# Reading a nanobody's interface with an HTH arsR-type protein

The target is an HTH arsR-type domain-containing protein.

Target sequence: MNDDAVFRALADASRRLLLDRLHQHNGQTLVQLCDGLDMTRQAVAKHLAQLEQANLISTQRQGREKRHFLNPVPINEIAERWIGKFERPRLTALSDLKQELERPEGDATR

Starting nanobody, numbered sequentially along the chain: QWQLVESGGGLVQAGGSLRLSCTASGRTFSEIMAGWYRQTAGNEREWVAFIILGTLTRYADSVKGRFTISRDNAKNTVYLQMNSLKPEDTAVYYCARLVVDPETGEAYGYWGQGTPVTVSS

Here is the predicted structure of the unmutated complex.
């Protein structure tokens, strides 16, 4: 799975808000997802399309309605890899020093 | 550069509670997940808890039911509420954050300098 596409999709605050709403109440229509948002339906539909393209949501048609569902798989895969960096390191003086020397600027880890 | 400020540690008796805080400041990044790992005297690291997208939580089995992770988006702060503490919870606790630069789409991991927690029997 290409993490770059998932990260780009998650970079926008509106798209993250939509994912949070689907986590709380899965299976919503566009109209339901727009309720209470300061966004046009056209803008929300564009964000949902981008989330679907990144495999962060799936959709199901029921009659004339399109319902949107959170797909946690790509997020869980990223989480497992990131957490795995912390679960198994054998920390020695040499190992810790190598990690510090190979890190990018600041405290970032990539 | 993004900076993390950790607080809330210290010495507490078994059965007690502590609340750890981790506040991010600096550039505006989009946060994907945040959490805590801990390192014991034997240099073993283990993850403790993390929160994804502000709502999805996961906990290590050793802390389930005792620890709660939460996030205050307005303050860019992640909290770890630690209840019913045991001597085996003694460790240095590190806040860890995974973020995305909204302009480039690049992801970065950050962690703090650590917060010592000592649970006396």
């Amino acid at each position: 799975m290409n993490d770059d596409a998932v990260f780009r999709a998650l970079a926008d605050a509106s798209r993250r808000l939509l994912l949070d709403r689907l986590h709380q109440h899965n299976g919503q229509t566009l109209v339901q997802l727009c309720d209470g948002l300061d966004m046009t339906r056209q803008a929300v539909a564009k964000h949902l399309a981008q989330l679907e393209q990144a495999n962060l949501i799936s959709t199901q048609r029921q009659g004339r309605e399109k319902r949107h569902f959170l797909n946690p798989v790509p997020i869980n895969e990223i989480a497992e890899r990131w957490i795995g960096k912390f679960e198994r390191p054998r920390l020695t003086a040499l190992s810790d020093l190598k990690q510090e020397l190979e890190r990018p600027e600041g405290d970032a880890t990539r | 550069q993004w900076q993390l400020v950790e607080s809330g540690g210290g010495l507490v008796q078994a059965g007690g509670s502590l609340r750890l805080s981790c506040t991010a400041s600096g550039r505006t990044f989009s946060e994907i997940m945040a959490g805590w790992y801990r390192q014991t005297a034997g240099n073993e690291r283990e993850w403790v808890a993390f929160i994804i997208l502000g709502t999805l939580t996961r906990y290590a089995d050793s802390v389930k039911g005792r620890f709660t992770i939460s996030r205050d988006n307005a303050k860019n702060t992640v909290y770890l509420q630690m209840n019913s503490l045991k001597p085996e919870d003694t460790a240095v606790y590190y806040c860890a954050r995974l973020v995305v630069d909204p302009e480039t789409g690049e992801a970065y991991g950050y962690w703090g300098q650590g917060t010592p927690v000592t649970v006396s029997s």

All structures and binding effects described here are computed predictions, not laboratory measurements.

## CDR3 and CDR2

How would L56N+L98F+V100L change the interaction with the target? It is predicted to weaken it. In the starting binder, L56 lies against the target's H23, L98 against its F7 and W82, and V100 against its F7 and A11. The variant cannot be placed reliably, so its contacts are unknown. Larger side chains may crowd the patch around F7, but the polar replacement at 56 could also be responsible.

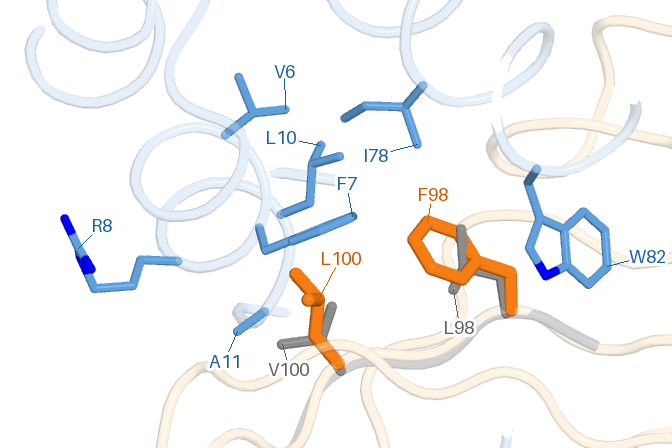
L98F+V100L laid onto the earlier pose near target F7, A11 and W82, with old side chains gray, new ones orange and target residues blue. Dashes in these pictures mark polar contacts in a single prediction; the text counts only contacts that most of the models share.

Does binding get worse or better with R58L+P102E? Worse, the prediction suggests. The binder's R58 forms a salt bridge with target E80, which leucine cannot make, while P102 only grazes target A11. Losing the charge pair is a plausible cause, though no dependable pose emerges to support it.

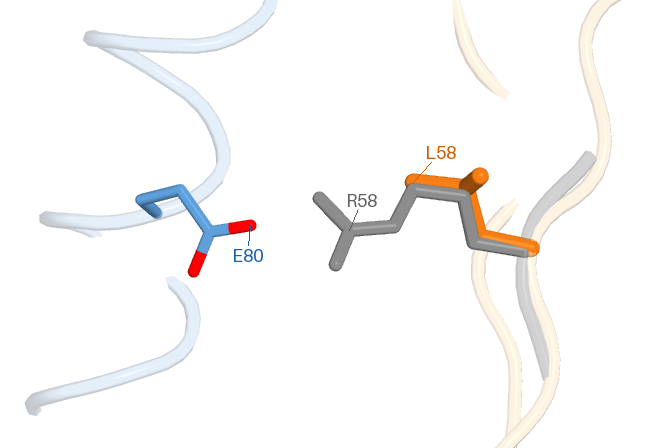
R58L laid onto the earlier pose beside target E80.

What about R97F+E106R+G109D? It improves predicted binding and becomes the running best. Where G109 hardly reaches target W82, D109 rests against it and forms a salt bridge with target K85. Position 97 still only brushes W82, and 106 has no steady partner before or after.

The pose also shifts. Binder I32 meets target F7, and binder Y37 and T104 gain hydrogen bonds to target W82 and R8, while binder S30 loses its bond to target R16 and binder W47 leaves target E87. An acid beside a lysine is an appealing explanation, but no edit is tested alone.

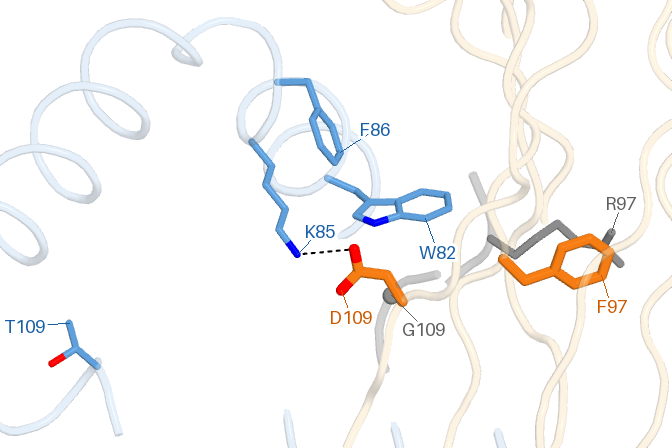
G109D+R97F with target W82, K85 and F86.

How would L53W+T55V alter the interaction? It is expected to weaken it. Binder L53 touches target R16 and L19, whereas tryptophan keeps only R16. V55 reaches target L19, L70 and I75 and bonds to H23 through its backbone, but lacks the hydroxyl that lets threonine bond to target D20. Binder L56 also loses H23. The new hydrophobic contacts apparently do not repay these losses.

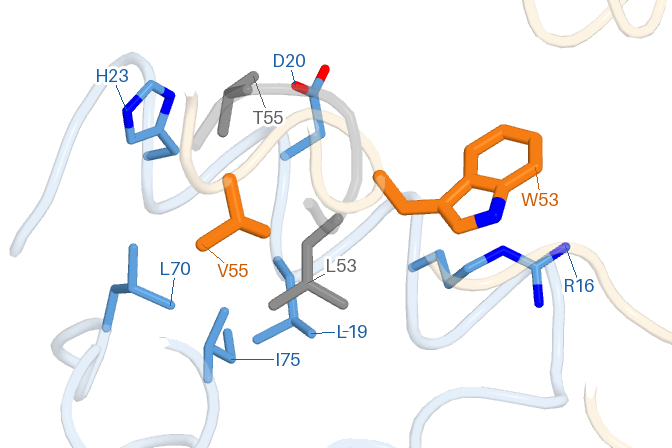
T55V+L53W near target R16, L19, D20 and H23, with the old binder laid onto the new pose.

## CDR1 against the target's helices

Is binding worse or better with S30Y+M33Y? Far worse, according to the prediction. Binder S30 sits against target A11 and hydrogen-bonds to its backbone, while M33 fits among target I78, A79 and W82. Rigid aromatic rings may be too bulky for either site, but without a trustworthy pose this remains an inference.

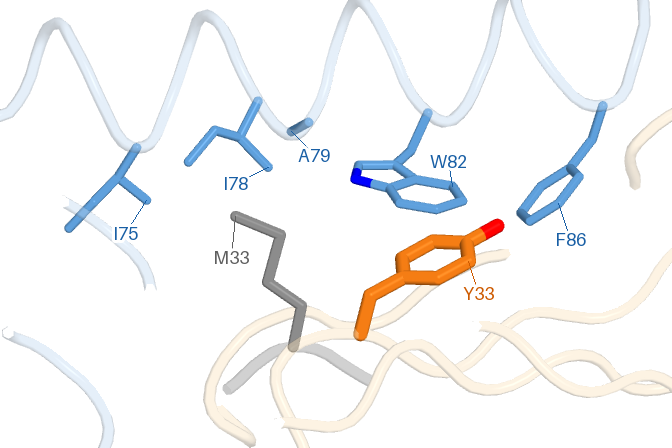
M33Y with target I78, A79 and W82.

And the effect of S30D+M33L+F97R? It impairs predicted binding. D30 trades target A11 for a salt bridge with target R16. L33 keeps target A79 but loses I78 and W82, and position 97 stays marginal. The binder's I32 and T104 also lose target F7 and R8. A new salt bridge evidently need not pay off when hydrophobic contact shrinks alongside it.

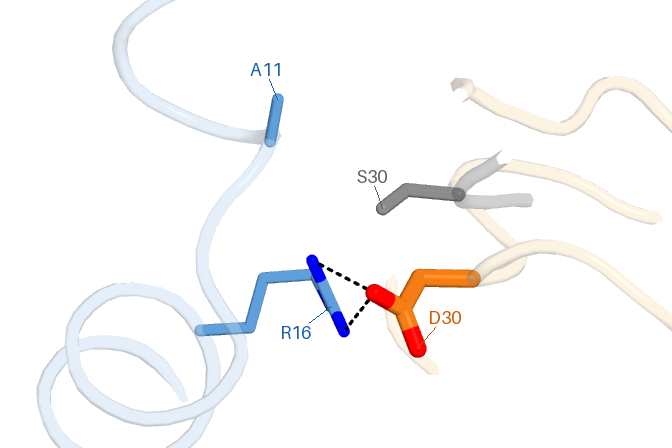
S30D with target A11 and R16.

What would M33Q+A107L do to the interaction? It would weaken it greatly, as modelled. In the running best, M33 covers the target's hydrophobic I78, A79 and W82, and A107 meets target F7. The variant has no reliable placement. Burying a polar amide at 33 could be costly, as could pushing a larger side chain toward F7.

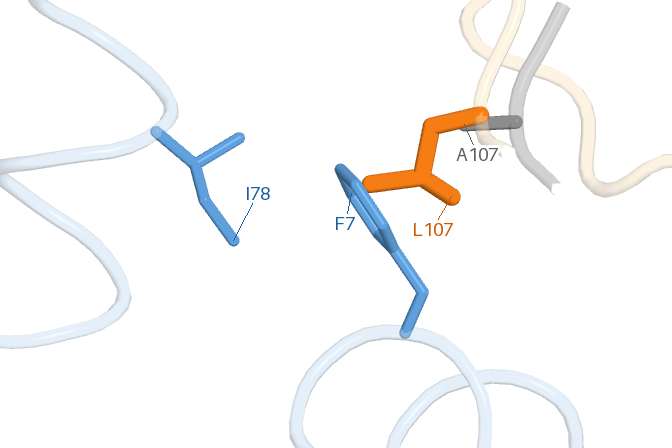
A107L laid onto the earlier pose near target F7 and I78.

## CDR2 beside target D20 and H23

Does G54S+L56M make binding worse or better? Far better, by prediction, and both edits join the running best. G54 scarcely meets target D20, but S54 hydrogen-bonds to it through both backbone and side chain. M56 keeps leucine's contact with target H23 and extends to L70 and I75. A hydroxyl suits the carboxylate, and methionine's flexible length seems to suit the hydrophobic patch beyond H23.

Elsewhere, binder S30, W47 and T55 gain hydrogen bonds to target R16, E87 and D20, respectively. The links from binder I32, Y37 and T104 to target F7, W82 and R8 disappear.

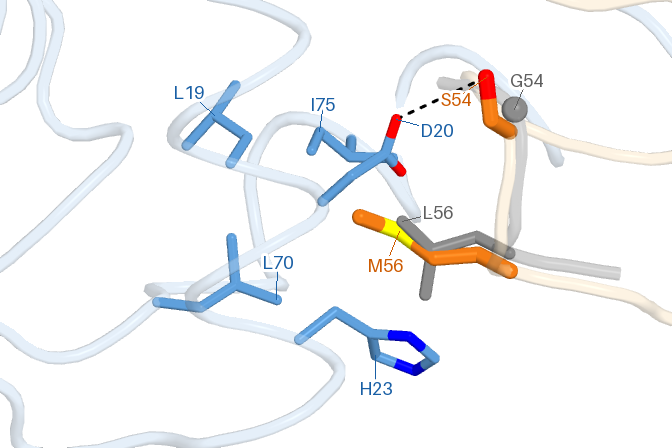
L56M+G54S with target D20, H23, L70 and I75.

What follows from S54G+M56G+E103D? Predicted binding is severely impaired. G54 retains backbone bonding to target D20 and adds H23, but the serine hydroxyl is gone, and binder T55 loses its bonds to D20. G56 gives up target L70 and I75 and only skims H23. Position 103 has no steady contact either way, so stripping the CDR2 side chains is the likelier cause.

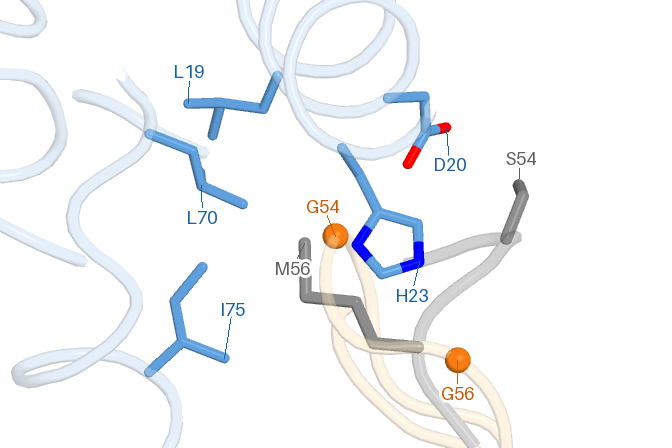
M56G+S54G with target D20, H23, L70 and I75.

## Around target F7, R16 and W82

How would A34M+V100G affect the interaction? It is computed to weaken it. Binder V100 leans on target F7 and A11, and glycine holds neither. Position 34 loses its faint touch on target W82. Although binder I32 and Y37 gain contacts, these seem not to replace valine's hydrophobic cover.

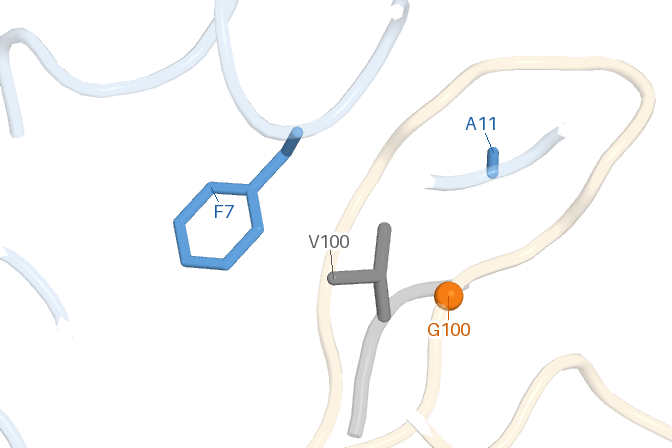
V100G with target F7 and A11.

Is L53H+A96W+D109W worse or better for binding? Much worse, the prediction says. In the running best, L53 contacts target R16 and L19, A96 tucks against target W82, and D109 pairs with target K85 while touching F86. No credible pose is found for the variant. The tryptophans may overfill an already aromatic region, and histidine may suit L19 less well than leucine does.

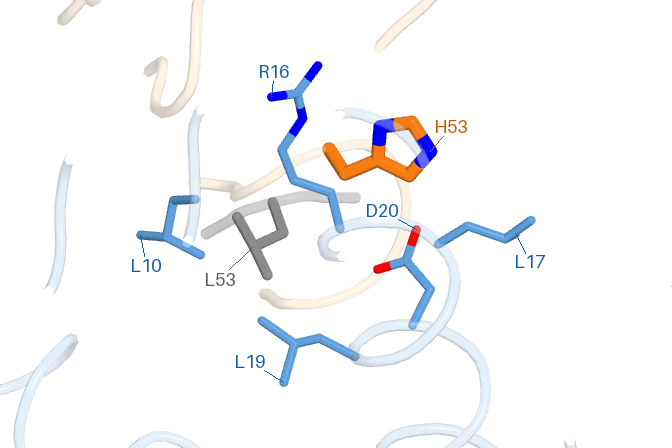
L53H with target R16, L19 and D20.

What of S30W+L98F? It sharply impairs modelled binding. W30 lies against target R16 but loses serine's hydrogen bonds to R16 and the A11 backbone. F98 keeps target W82 and exchanges F7 for F86. Binder V100 also leaves A11, and T55 loses its backbone bond to target D20. The larger rings appear to disturb their neighbours, though their separate effects are unknown.

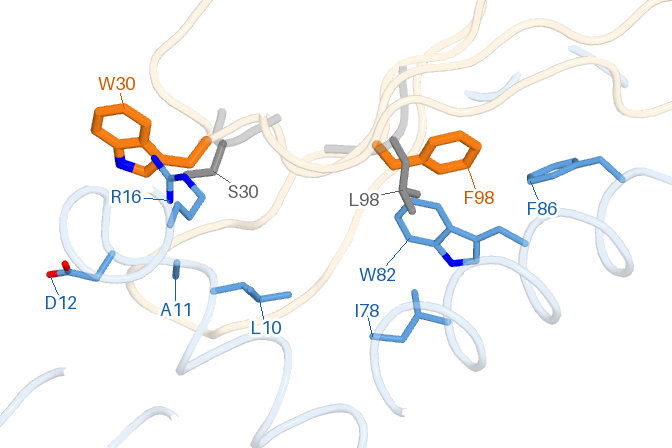
S30W+L98F with target A11, R16, W82 and F86.

## Along CDR1 and CDR2

How would E31D+S54G change the interaction? The prediction is that it would weaken it. Either acid at 31 barely reaches target R16. G54 keeps the backbone bond to target D20 but loses the side-chain one, and binder D109 leaves target F86. Despite gains at binder I32, Y37 and T104, the variant falls behind, again suggesting that the hydroxyl at 54 is useful.

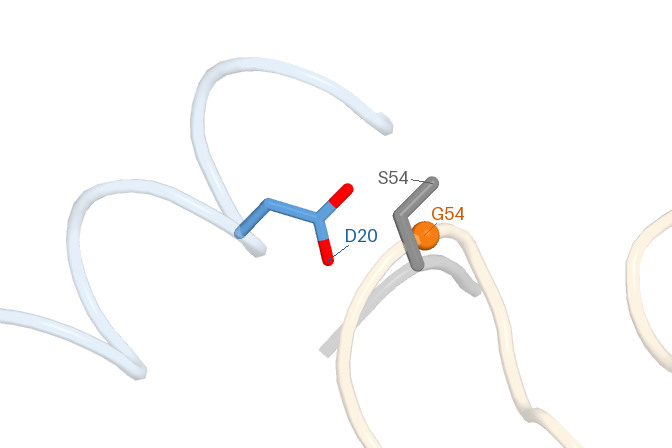
S54G beside target D20.

Does binding come out worse or better with F50W+I52N? Far worse, as computed. Position 50 still meets target A79 and I83, and 52 still meets target I75, so the contacts explain little. Binder M56 loses target L70, while binder R58 gains a salt bridge to target E80. Polar asparagine may simply be a poor partner for I75, or tryptophan an awkward fit.

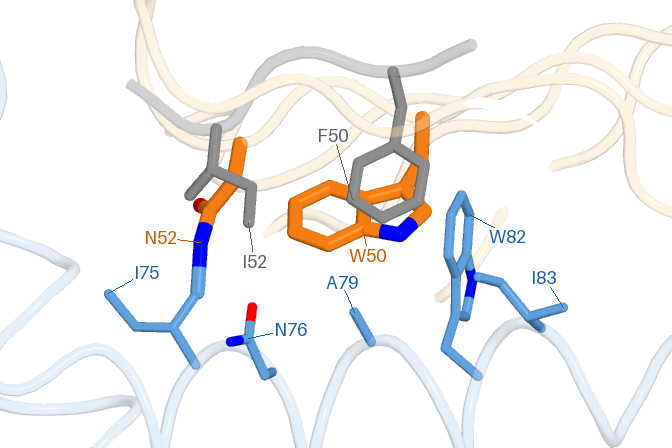
F50W+I52N with target I75, A79 and I83.

And F29L+S30A? It improves predicted binding and is carried forward as the running best. Position 29 has no steady target contact in either form. A30 stays against target A11 while giving up the hydrogen bonds to A11 and R16. Meanwhile, binder Y37 bonds to the backbone of target W82 and I83 and settles against I83. Small size may matter more than hydrogen bonding at 30, though F29L could contribute indirectly.

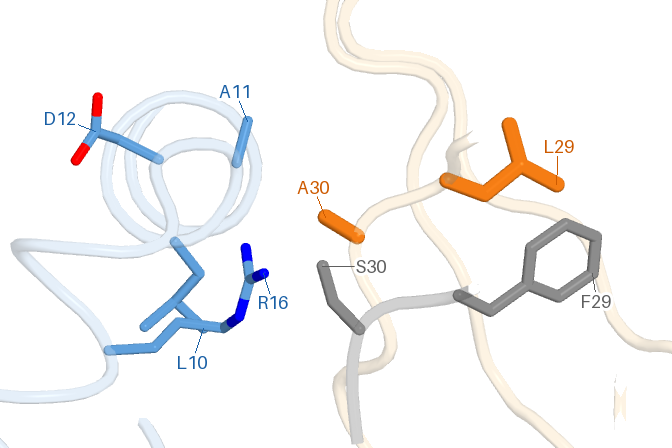
S30A+F29L with target A11 and R16.

How would M33L+F50A change the interaction? It is predicted to make little difference, so the running best stands. L33 preserves methionine's contacts with target A79 and W82. A50 keeps target I83 but loses W82, against which binder Y37 now rests, perhaps in compensation. Binder E44 loses its salt bridge to target R90, and binder D109 leaves W82, with no evident net cost.

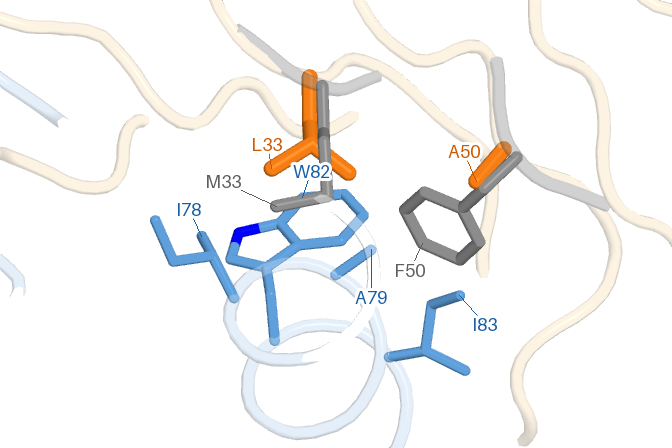
M33L+F50A with target A79, W82 and I83.

## The whole interface

The overall best design carries F29L+S30A+G54S+L56M+R97F+E106R+G109D and is predicted to bind far better than the start, in a confidently modelled pose.

Final sequence: QWQLVESGGGLVQAGGSLRLSCTASGRTLAEIMAGWYRQTAGNEREWVAFIILSTMTRYADSVKGRFTISRDNAKNTVYLQMNSLKPEDTAVYYCAFLVVDPETGRAYDYWGQGTPVTVSS

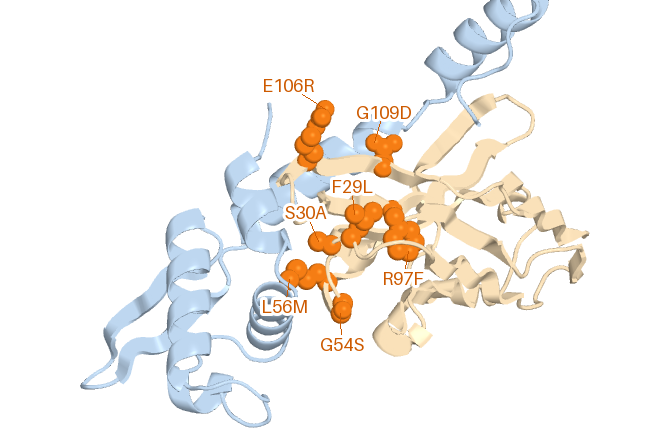
The final complex, with the target pale blue, the binder pale orange and side chains that differ from the start as orange spheres.

The predictions favor a CDR2 that combines hydrogen bonding with hydrophobic reach. Small hydroxyl residues at binder 54 and 55 suit target D20, methionine at 56 spans target H23, L70 and I75, and aliphatic residues at 52 and 53 cover target I75 and L19.

Around target F7, A11 and W82, they favor modest nonpolar binder side chains: alanine at 30, 96 and 107, leucine at 98, valine at 100, and methionine at 33, where leucine can be tolerated. Binder D109 lies against target W82 and F86, although its K85 salt bridge is absent from the final pose. The binder's framework residues Y37, E44, R45, W47 and W111 hold the target's stretch from W82 to R90.

Since edits always come in groups, the cautions are inferences. The predictions disfavor variants with large rings at binder 30, 33, 53, 96 or 98, polar amides at 33, 52 or 56, and glycine at 54, 56 or 100.